The target is a peptidase A2 domain-containing protein from the Parcubacteria group.

Target sequence: MAWSKYKYTCQADGEGGFACDLPFIVVKLHLGSRTMRVTALIDSGCTTTHIRTDIASALGLDLSAAKEKNSSGITGSAIGKHLKMQIEIEGHGGPFESPAVFIPSLPVPMLLGQNNFFDKFNVKFEKQKASFFIERIAD

Starting nanobody, numbered sequentially along the chain: EVQLVESGGGLVQAGGSLGLSCSASGLVLSAYDIGWYRQAPGKQREFVARITVLGIINYADTVKGRFTISRDNAKNTVYLQMNSLKPEDTAVYYCSSRLLDESPYWGQGTLVTVSS

In silico complex, binder last:
């Protein structure tokens, strides 16, 4: 797979300029024939991909059978419901299965973590150019 | 299919208040940057208010202090509360949703008329 270039998300900084701070990408979530596109933050400090629970509700995902356990990241640990999800980075080889933890109070819709996003994708950050790159690792 | 539906438009006297709603199907609004825009007859569509995926809120200078954007995740709905309305606020108001730098989805619009 070839490298795809992405821009850091830019927003007004309150001083007449822009801050391009965070590496967001669009992720497509799959539940059977249902799909939903969400904004996800690439987070190398996160072990398991995190998804906010209102996303699960909107997709029609039933979390009642999910196991509760601690999840951990750079901001600490939380108890969340764990399931496997089919996720897709469009243009990068179709859906793949990832473990995910569903957290009610997540400040972003989704975090892409070490397992299985960084297992399957190389990521290169060029922050000074407000750019990052993603390449799916060949099987 | 993604649909955005605005509601709550109508006729109101200057100095009055009106609440608009934007409901969505086929997407979750809290995962998108959500904006309100308005278009008066013969004018270009202009920015009114925005709530980003991070919850950061911005307003156009012409509405600051009078309008409030808010979001109800349980109802998948974004609101625009408009207070101290002026005749120059008369326009069709549009809800917009955007994923990062992609082309936005637009609603059909709701007419707000402010009489003097």
């Amino acid at each position: 797979m070839a490298w795809s270039k992405y821009k850091y998300t830019c927003q007004a900084d309150g001083e007449g300029g822009f801050a391009c701070d965070l590496p967001f990408i669009v992720v497509k979530l799959h539940l059977g024939s249902r799909t939903m596109r969400v904004t996800a933050l690439i987070d190398s400090g996160c072990t398991t991909t995190h998804i906010r629970t209102d996303i699960a509700s909107a997709l029609g995902l039933d979390l009642s059978a999910a196991k509760e356990k601690n999840s951990s990241g750079i901001t600490g640990s939380a108890i969340g419901k764990h399931l496997k999800m089919q996720i897709e980075i469009e243009g990068h080889g179709g859906p793949f299965e990832s473990p995910a933890v569903f957290i009610p109070s997540l400040p972003v819709p989704m975090l892409l973590g070490q397992n299985n996003f960084f297992d399957k994708f190389n990521v290169k950050f060029e922050k000074q150019k407000a750019s990052f790159f993603i390449e799916r690792i060949a099987d | 299919e993604v649909q955005l539906v605005e509601s709550g438009g109508g006729l109101v006297q200057a100095g009055g208040s009106l609440g608009l709603s934007c409901s969505a199907s086929g997407l979750v609004l809290s995962a998108y940057d959500i904006g309100w825009y308005r278009q008066a007859p013969g004018k270009q569509r202009e920015f009114v208010a925005r709530i980003t995926v991070l919850g950061i809120i911005n307003y156009a200078d012409t509405v600051k202090g009078r309008f409030t954007i808010s979001r109800d995740n349980a109802k998948n709905t974004v609101y625009l509360q408009m207070n101290s309305l002026k005749p120059e606020d008369t326009a069709v108001y549009y809800c917009s949703s955007r994923l990062l730098d992609e082309s936005p989805y637009w609603g059909q619009g709701t007419l707000v008329t402010v009489s003097s």

Nothing here comes from a bench experiment: all structures and effects on binding are computed.

## Position 31

The first candidate puts tryptophan in place of the binder's Ala31, a CDR1 residue that rests against the target's Val38 and Pro109 and hydrogen-bonds to Thr39 through its backbone. With this mutation, the binder is predicted to fall far behind the starting design. No reliable binding pose emerges, probably because a space that fits a methyl group cannot hold an indole.

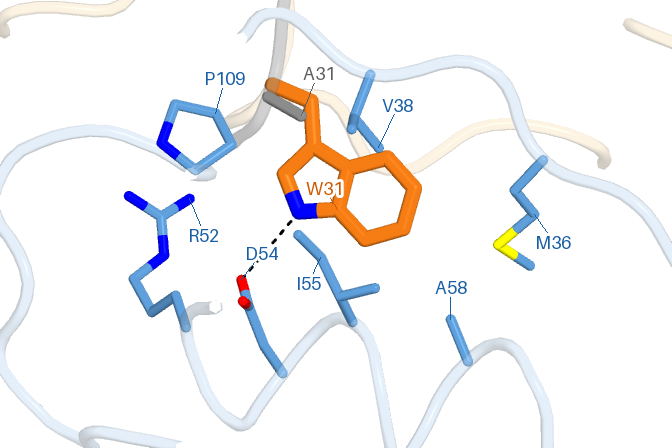
Tryptophan in place of Ala31 near Val38 and Pro109, with the old side chain gray, the new one orange and target residues blue. These views use one predicted model apiece and draw its polar contacts as dashes; the description keeps to bonds found in a majority of the models.

## Positions 30 and 53

Consider glycine in place of Ser30, which hydrogen-bonds to the target's Arg52 and Asp54, and phenylalanine in place of CDR2's Val53, which touches its Thr39 and Pro109. Predicted affinity rises, making this the current lead. Gly30 keeps only the backbone bond to Arg52, while Phe53 also reaches Thr9 and Phe24. The ring may bury more surface, though neither mutation is tried alone.

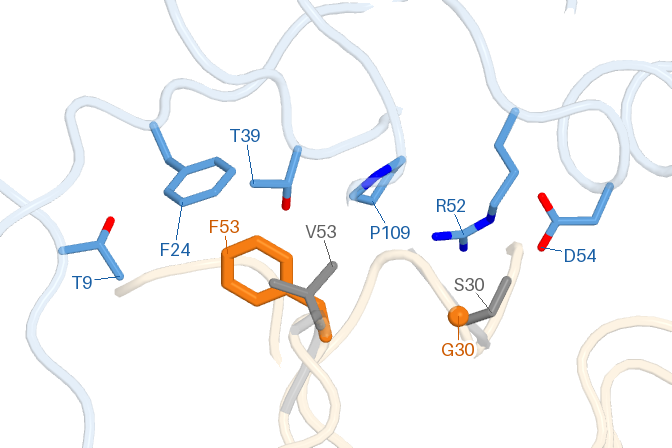
Glycine at 30 and phenylalanine at 53, with the target's Phe24, Arg52 and Pro109.

## Positions 32, 99 and 100

Next come phenylalanine in place of Tyr32, which grazes the target's Arg37, and asparagine and glycine in place of CDR3's Leu99 and Leu100. Leu99 touches the target's Val26 and Arg37; Leu100 covers Phe24 through Val26, plus Thr39. Modelled association improves, and all three mutations are kept.

The binder shifts. Phe32 settles against the target's Val26, Arg37 and Val38, Asn99 retains Val26, and Gly100 brushes Thr9 and Cys10. The binder's Val2, Gly26 and Leu27 now engage Arg37, Gly26 backbone to backbone. A better-seated CDR1 may outweigh the packing that CDR2 and CDR3 give up.

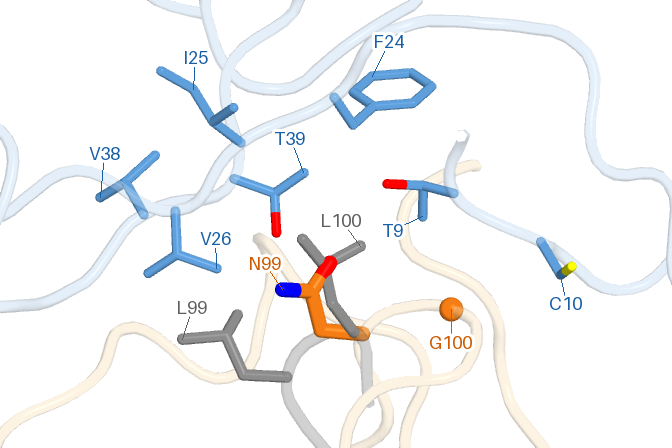
Asparagine at 99 and glycine at 100, with the target's Thr9, Phe24 and Val26.

## Position 28

This candidate has threonine in place of Val28, which nestles among the target's Met36, Val38, Ile55, Ala58 and Leu59 and pairs backbones with Arg37. The predicted verdict is strongly destabilizing, with no dependable pose. The two side chains are nearly the same shape, so the likely cost is burying a hydroxyl in a greasy pocket.

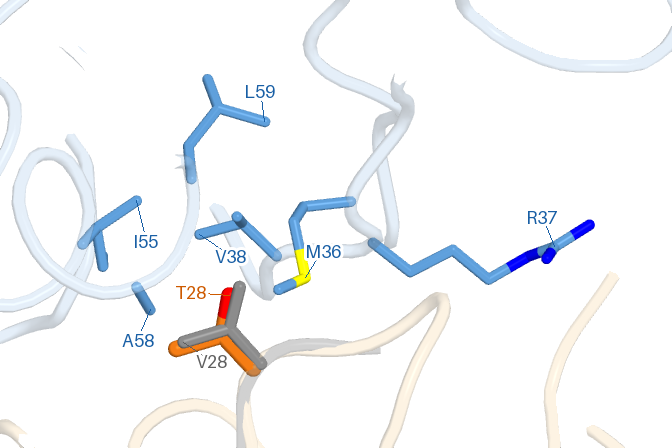
Threonine in place of Val28, with the target's Met36, Val38, Ile55 and Leu59.

## Position 105

If the binder takes phenylalanine in place of Tyr105, a CDR3 residue that skims the target's Arg37, engagement is expected to be preserved. The new ring lies against Arg37, and the hydroxyl appears dispensable. The current lead stands.

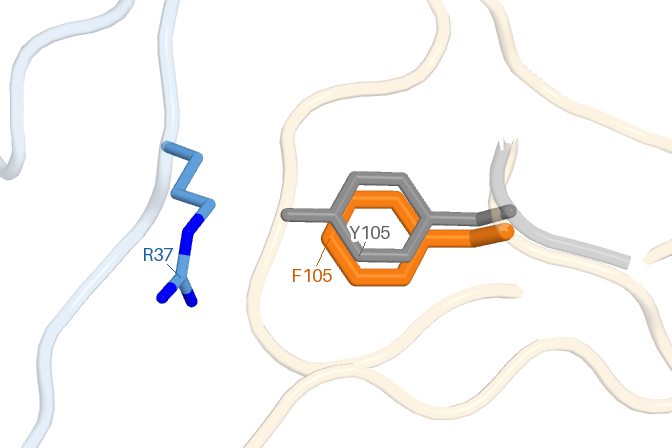
Phenylalanine in place of Tyr105 beside the target's Arg37.

## Position 54

Here tyrosine goes in place of CDR2's Leu54, which leans on the target's Pro107. With it, the binder is predicted to outbind the current lead, and replaces it. Pro107 remains the partner. Aromatic rings often sit well on proline, but the contacts alone do not explain the gain.

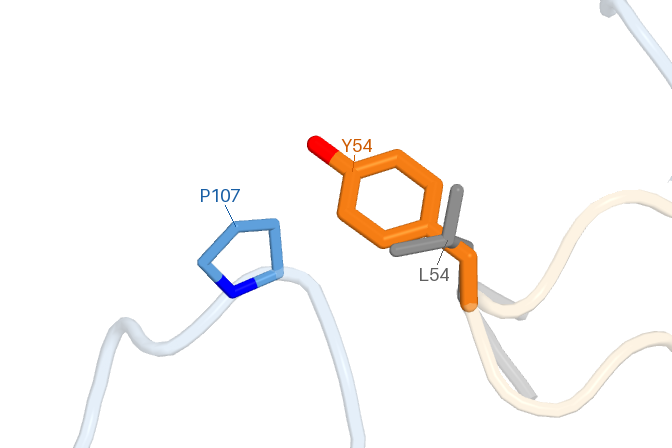
Tyrosine in place of Leu54 beside the target's Pro107.

## Positions 28, 53 and 101

Consider isoleucine in place of Val28 in its pocket, leucine in place of Phe53, and arginine in place of Asp101. Phe53 lies against the target's Phe24, Thr39, Val108 and Pro109, and Asp101 against its Lys7. Computed affinity drops below the current lead's.

Ile28 loses Leu59, Leu53 loses Val108 and a backbone bond to Arg52, and Arg101 finds no lasting partner. A positive charge near Lys7 could hurt, but any of the three may be responsible.

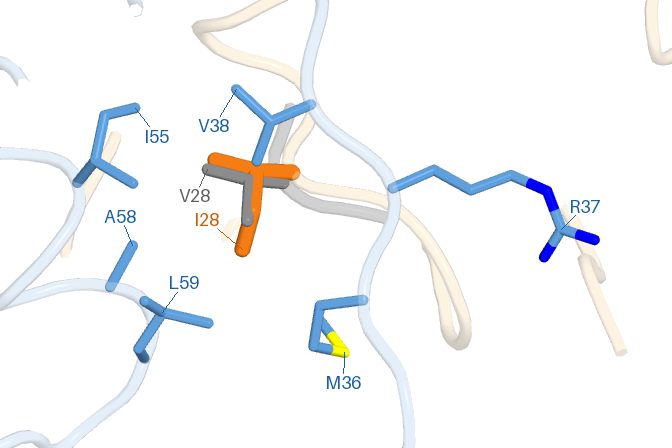
Isoleucine in place of Val28, with the target's Met36, Ile55 and Leu59.

## Position 34

With threonine in place of Ile34, a CDR1 residue with no steady hold on the target, modelled association improves, and this becomes the current lead. Thr34 makes no lasting contact either. Instead, the binder's Asn99 gains a hydrogen bond to the target's Gln11, and Asp101 bonds to the backbone of its Cys10. The effect is presumably indirect, through how CDR3 sits.

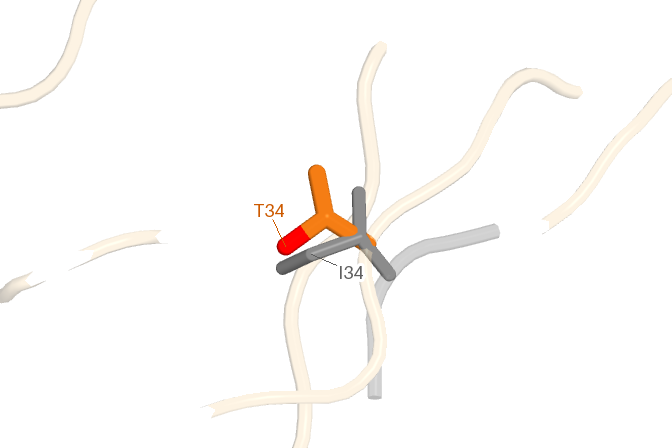
Threonine in place of Ile34, with no target residue close enough to draw.

## Position 27

This candidate carries isoleucine in place of Leu27, which rests on the target's Arg37. The prediction is neutral for binding, so leucine stays. Ile27 makes the same contact, suggesting that either shape will do.

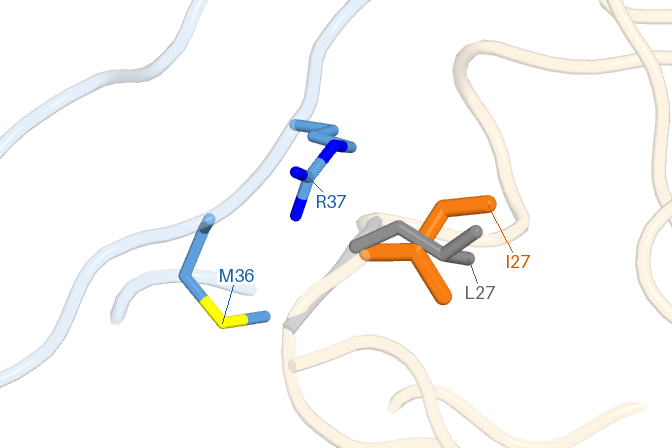
Isoleucine in place of Leu27, near the target's Met36 and Arg37.

## Positions 102 and 105

If the binder takes aspartate in place of Glu102, which touches the target's Thr9, and proline in place of Tyr105, at the edge of its Arg37, engagement is expected to suffer. Neither new residue keeps hold of the target. Asp101 also loses its salt bridge to Lys7 and its backbone pairing with Cys10, and the binder's Ile56 leaves Gly14. A shorter side chain or a rigid proline may disturb CDR3; both are dropped.

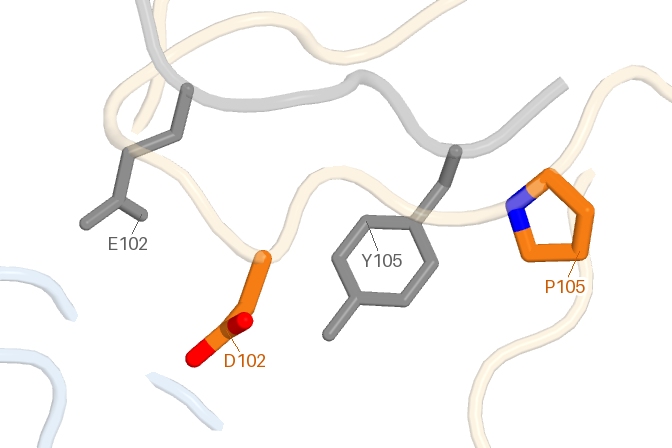
Aspartate at 102 and proline at 105, with the old binder laid onto the new pose and no target residue near enough to draw.

## Positions 26, 28 and 99

Now phenylalanine goes in place of Gly26, tryptophan in place of Val28, and serine in place of Asn99. The first two pair backbones with the target's Arg37, while Asn99 contacts its Gln11 and Val26. This binder is predicted to underperform the current lead by a wide margin.

The backbone pairing survives, but Trp28 misses the target's Val38 and Leu59, Ser99 moves to Thr39, and the binder's Leu27 and Phe53 lose contacts. An overfilled pocket at 28 is one plausible cause.

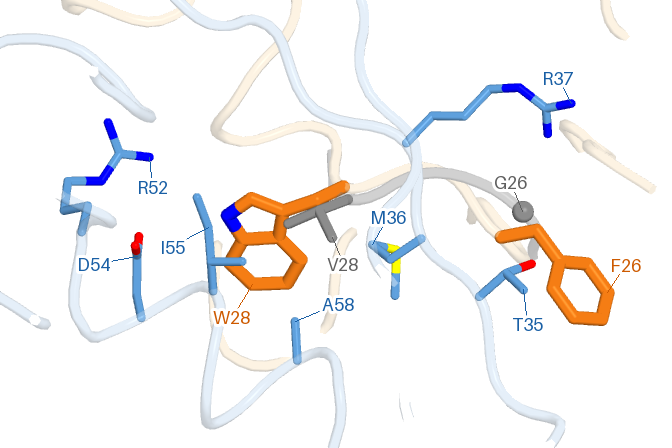
Tryptophan at 28 and phenylalanine at 26, with the target's Met36, Arg37 and Ile55.

## Position 30, tyrosine

Consider tyrosine in place of Gly30, whose backbone bonds to the target's Arg52. Predicted affinity is lower than the current lead's. Tyr30 keeps that bond and adds packing and hydrogen bonds along the target helix, at Asp54, Ile55 and Ala58, but the binder's Asn73 comes off Asp54. The ring may crowd the site: more contacts need not mean a better fit.

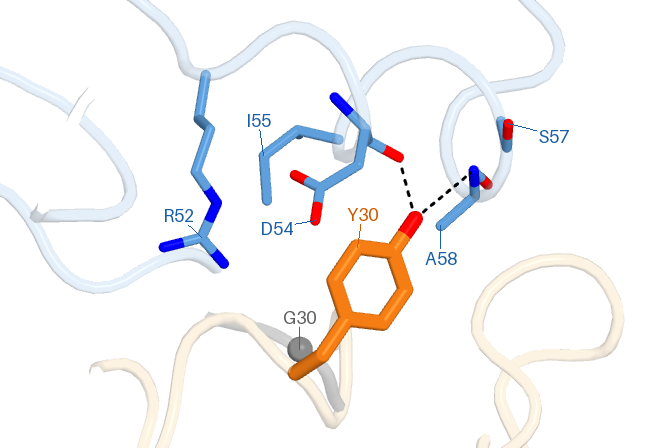
Tyrosine in place of Gly30, with the target's Arg52, Asp54, Ile55 and Ala58.

## Position 30, serine

With the original serine back in place of Gly30, next to the target's Arg52, modelled association holds, and glycine stays. Ser30 gains a hydrogen bond to the target's Asp54 as the binder's Asn73 loses one, apparently an even trade.

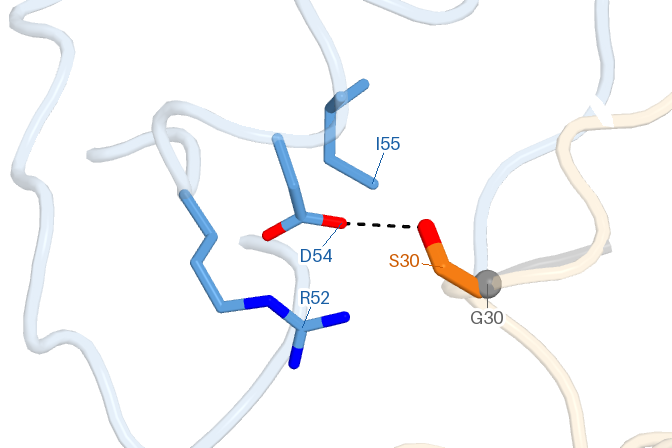
Serine in place of Gly30, with the target's Arg52 and Asp54.

## Positions 54 and 99

This candidate has phenylalanine in place of Tyr54, now only brushing the target's Ala12, Phe24 and Pro107, and leucine in place of Asn99, which bonds to its Gln11. The computed effect is neutral, leaving the current lead unchanged. Phe54 grazes Pro107 and Val108, while Leu99 spreads over Thr9, Phe24 through Val26, and Thr39. That packing may offset the lost hydrogen bond.

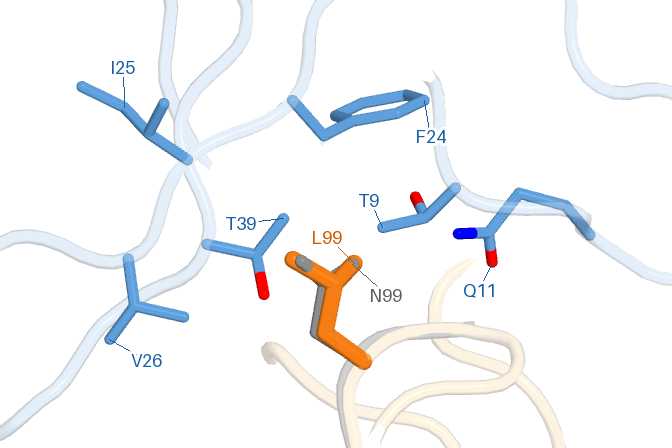
Leucine in place of Asn99, with the target's Gln11, Phe24, Val26 and Thr39.

## Position 31, phenylalanine

If the binder takes phenylalanine in place of Ala31, still tucked against the target's Val38 and Pro109, engagement is expected to be severely impaired. As with tryptophan, no credible pose appears, which again suggests too little room for a ring.

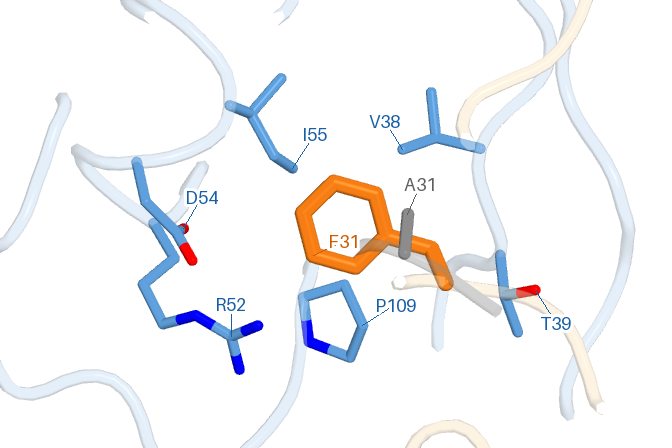
Phenylalanine in place of Ala31, with the target's Val38, Thr39 and Pro109.

## Position 56

Here arginine goes in place of CDR2's Ile56, which touches the target's Gly14. The binder is predicted to track the current lead closely and does not replace it. Arg56 and Tyr54 gain hydrogen bonds to the target backbone at Gly14 and Ala12, respectively, while Phe53 loses Gln11. These changes may roughly cancel.

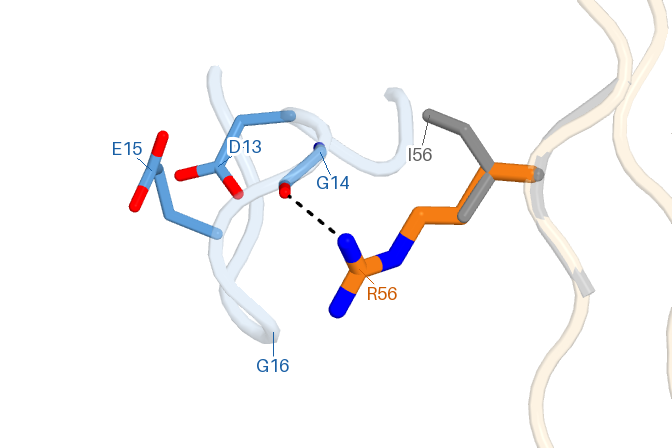
Arginine in place of Ile56, beside the target's Asp13 through Gly16.

## What the target wants

The best design is the candidate that introduced Thr34, which also carries Gly30, Phe32, Phe53, Tyr54, Asn99 and Gly100. It is predicted to bind far better than the starting nanobody, with a confidently modelled interface.

Final sequence: EVQLVESGGGLVQAGGSLGLSCSASGLVLGAFDTGWYRQAPGKQREFVARITFYGIINYADTVKGRFTISRDNAKNTVYLQMNSLKPEDTAVYYCSSRNGDESPYWGQGTLVTVSS

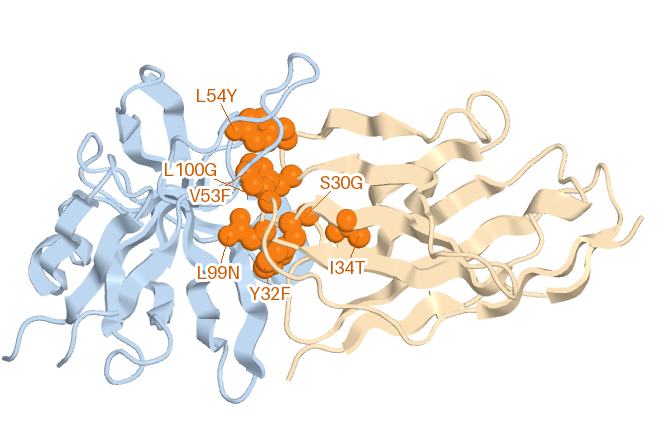
The final complex, with the target pale blue, the binder pale orange and side chains that differ from the start as orange spheres.

The predictions favor an interface anchored by CDR1: backbone pairing with the target's Arg37, valine at 28 in the hydrophobic pocket, alanine at 31, and glycine or serine at 30. Phenylalanines at 32 and 53, each introduced alongside other mutations, cover the target's Val26 and Val38 and its Phe24 and Pro109, respectively. Tyrosine is favored over leucine at 54, and threonine over isoleucine at 34, away from the interface. In CDR3, the best design uses Asp101 to hold the target's Lys7 and Cys10.

The binder's positions 27, 56 and 105 tolerate isoleucine, arginine and phenylalanine, respectively, and 99 seems to accept either polar bonding or hydrophobic packing. The predictions argue most strongly against rings at 31 and a hydroxyl at 28, and also against tyrosine at 30. Larger residues at 28, arginine at 101, aspartate at 102 and proline at 105 are suspect too, though they appear only in combinations.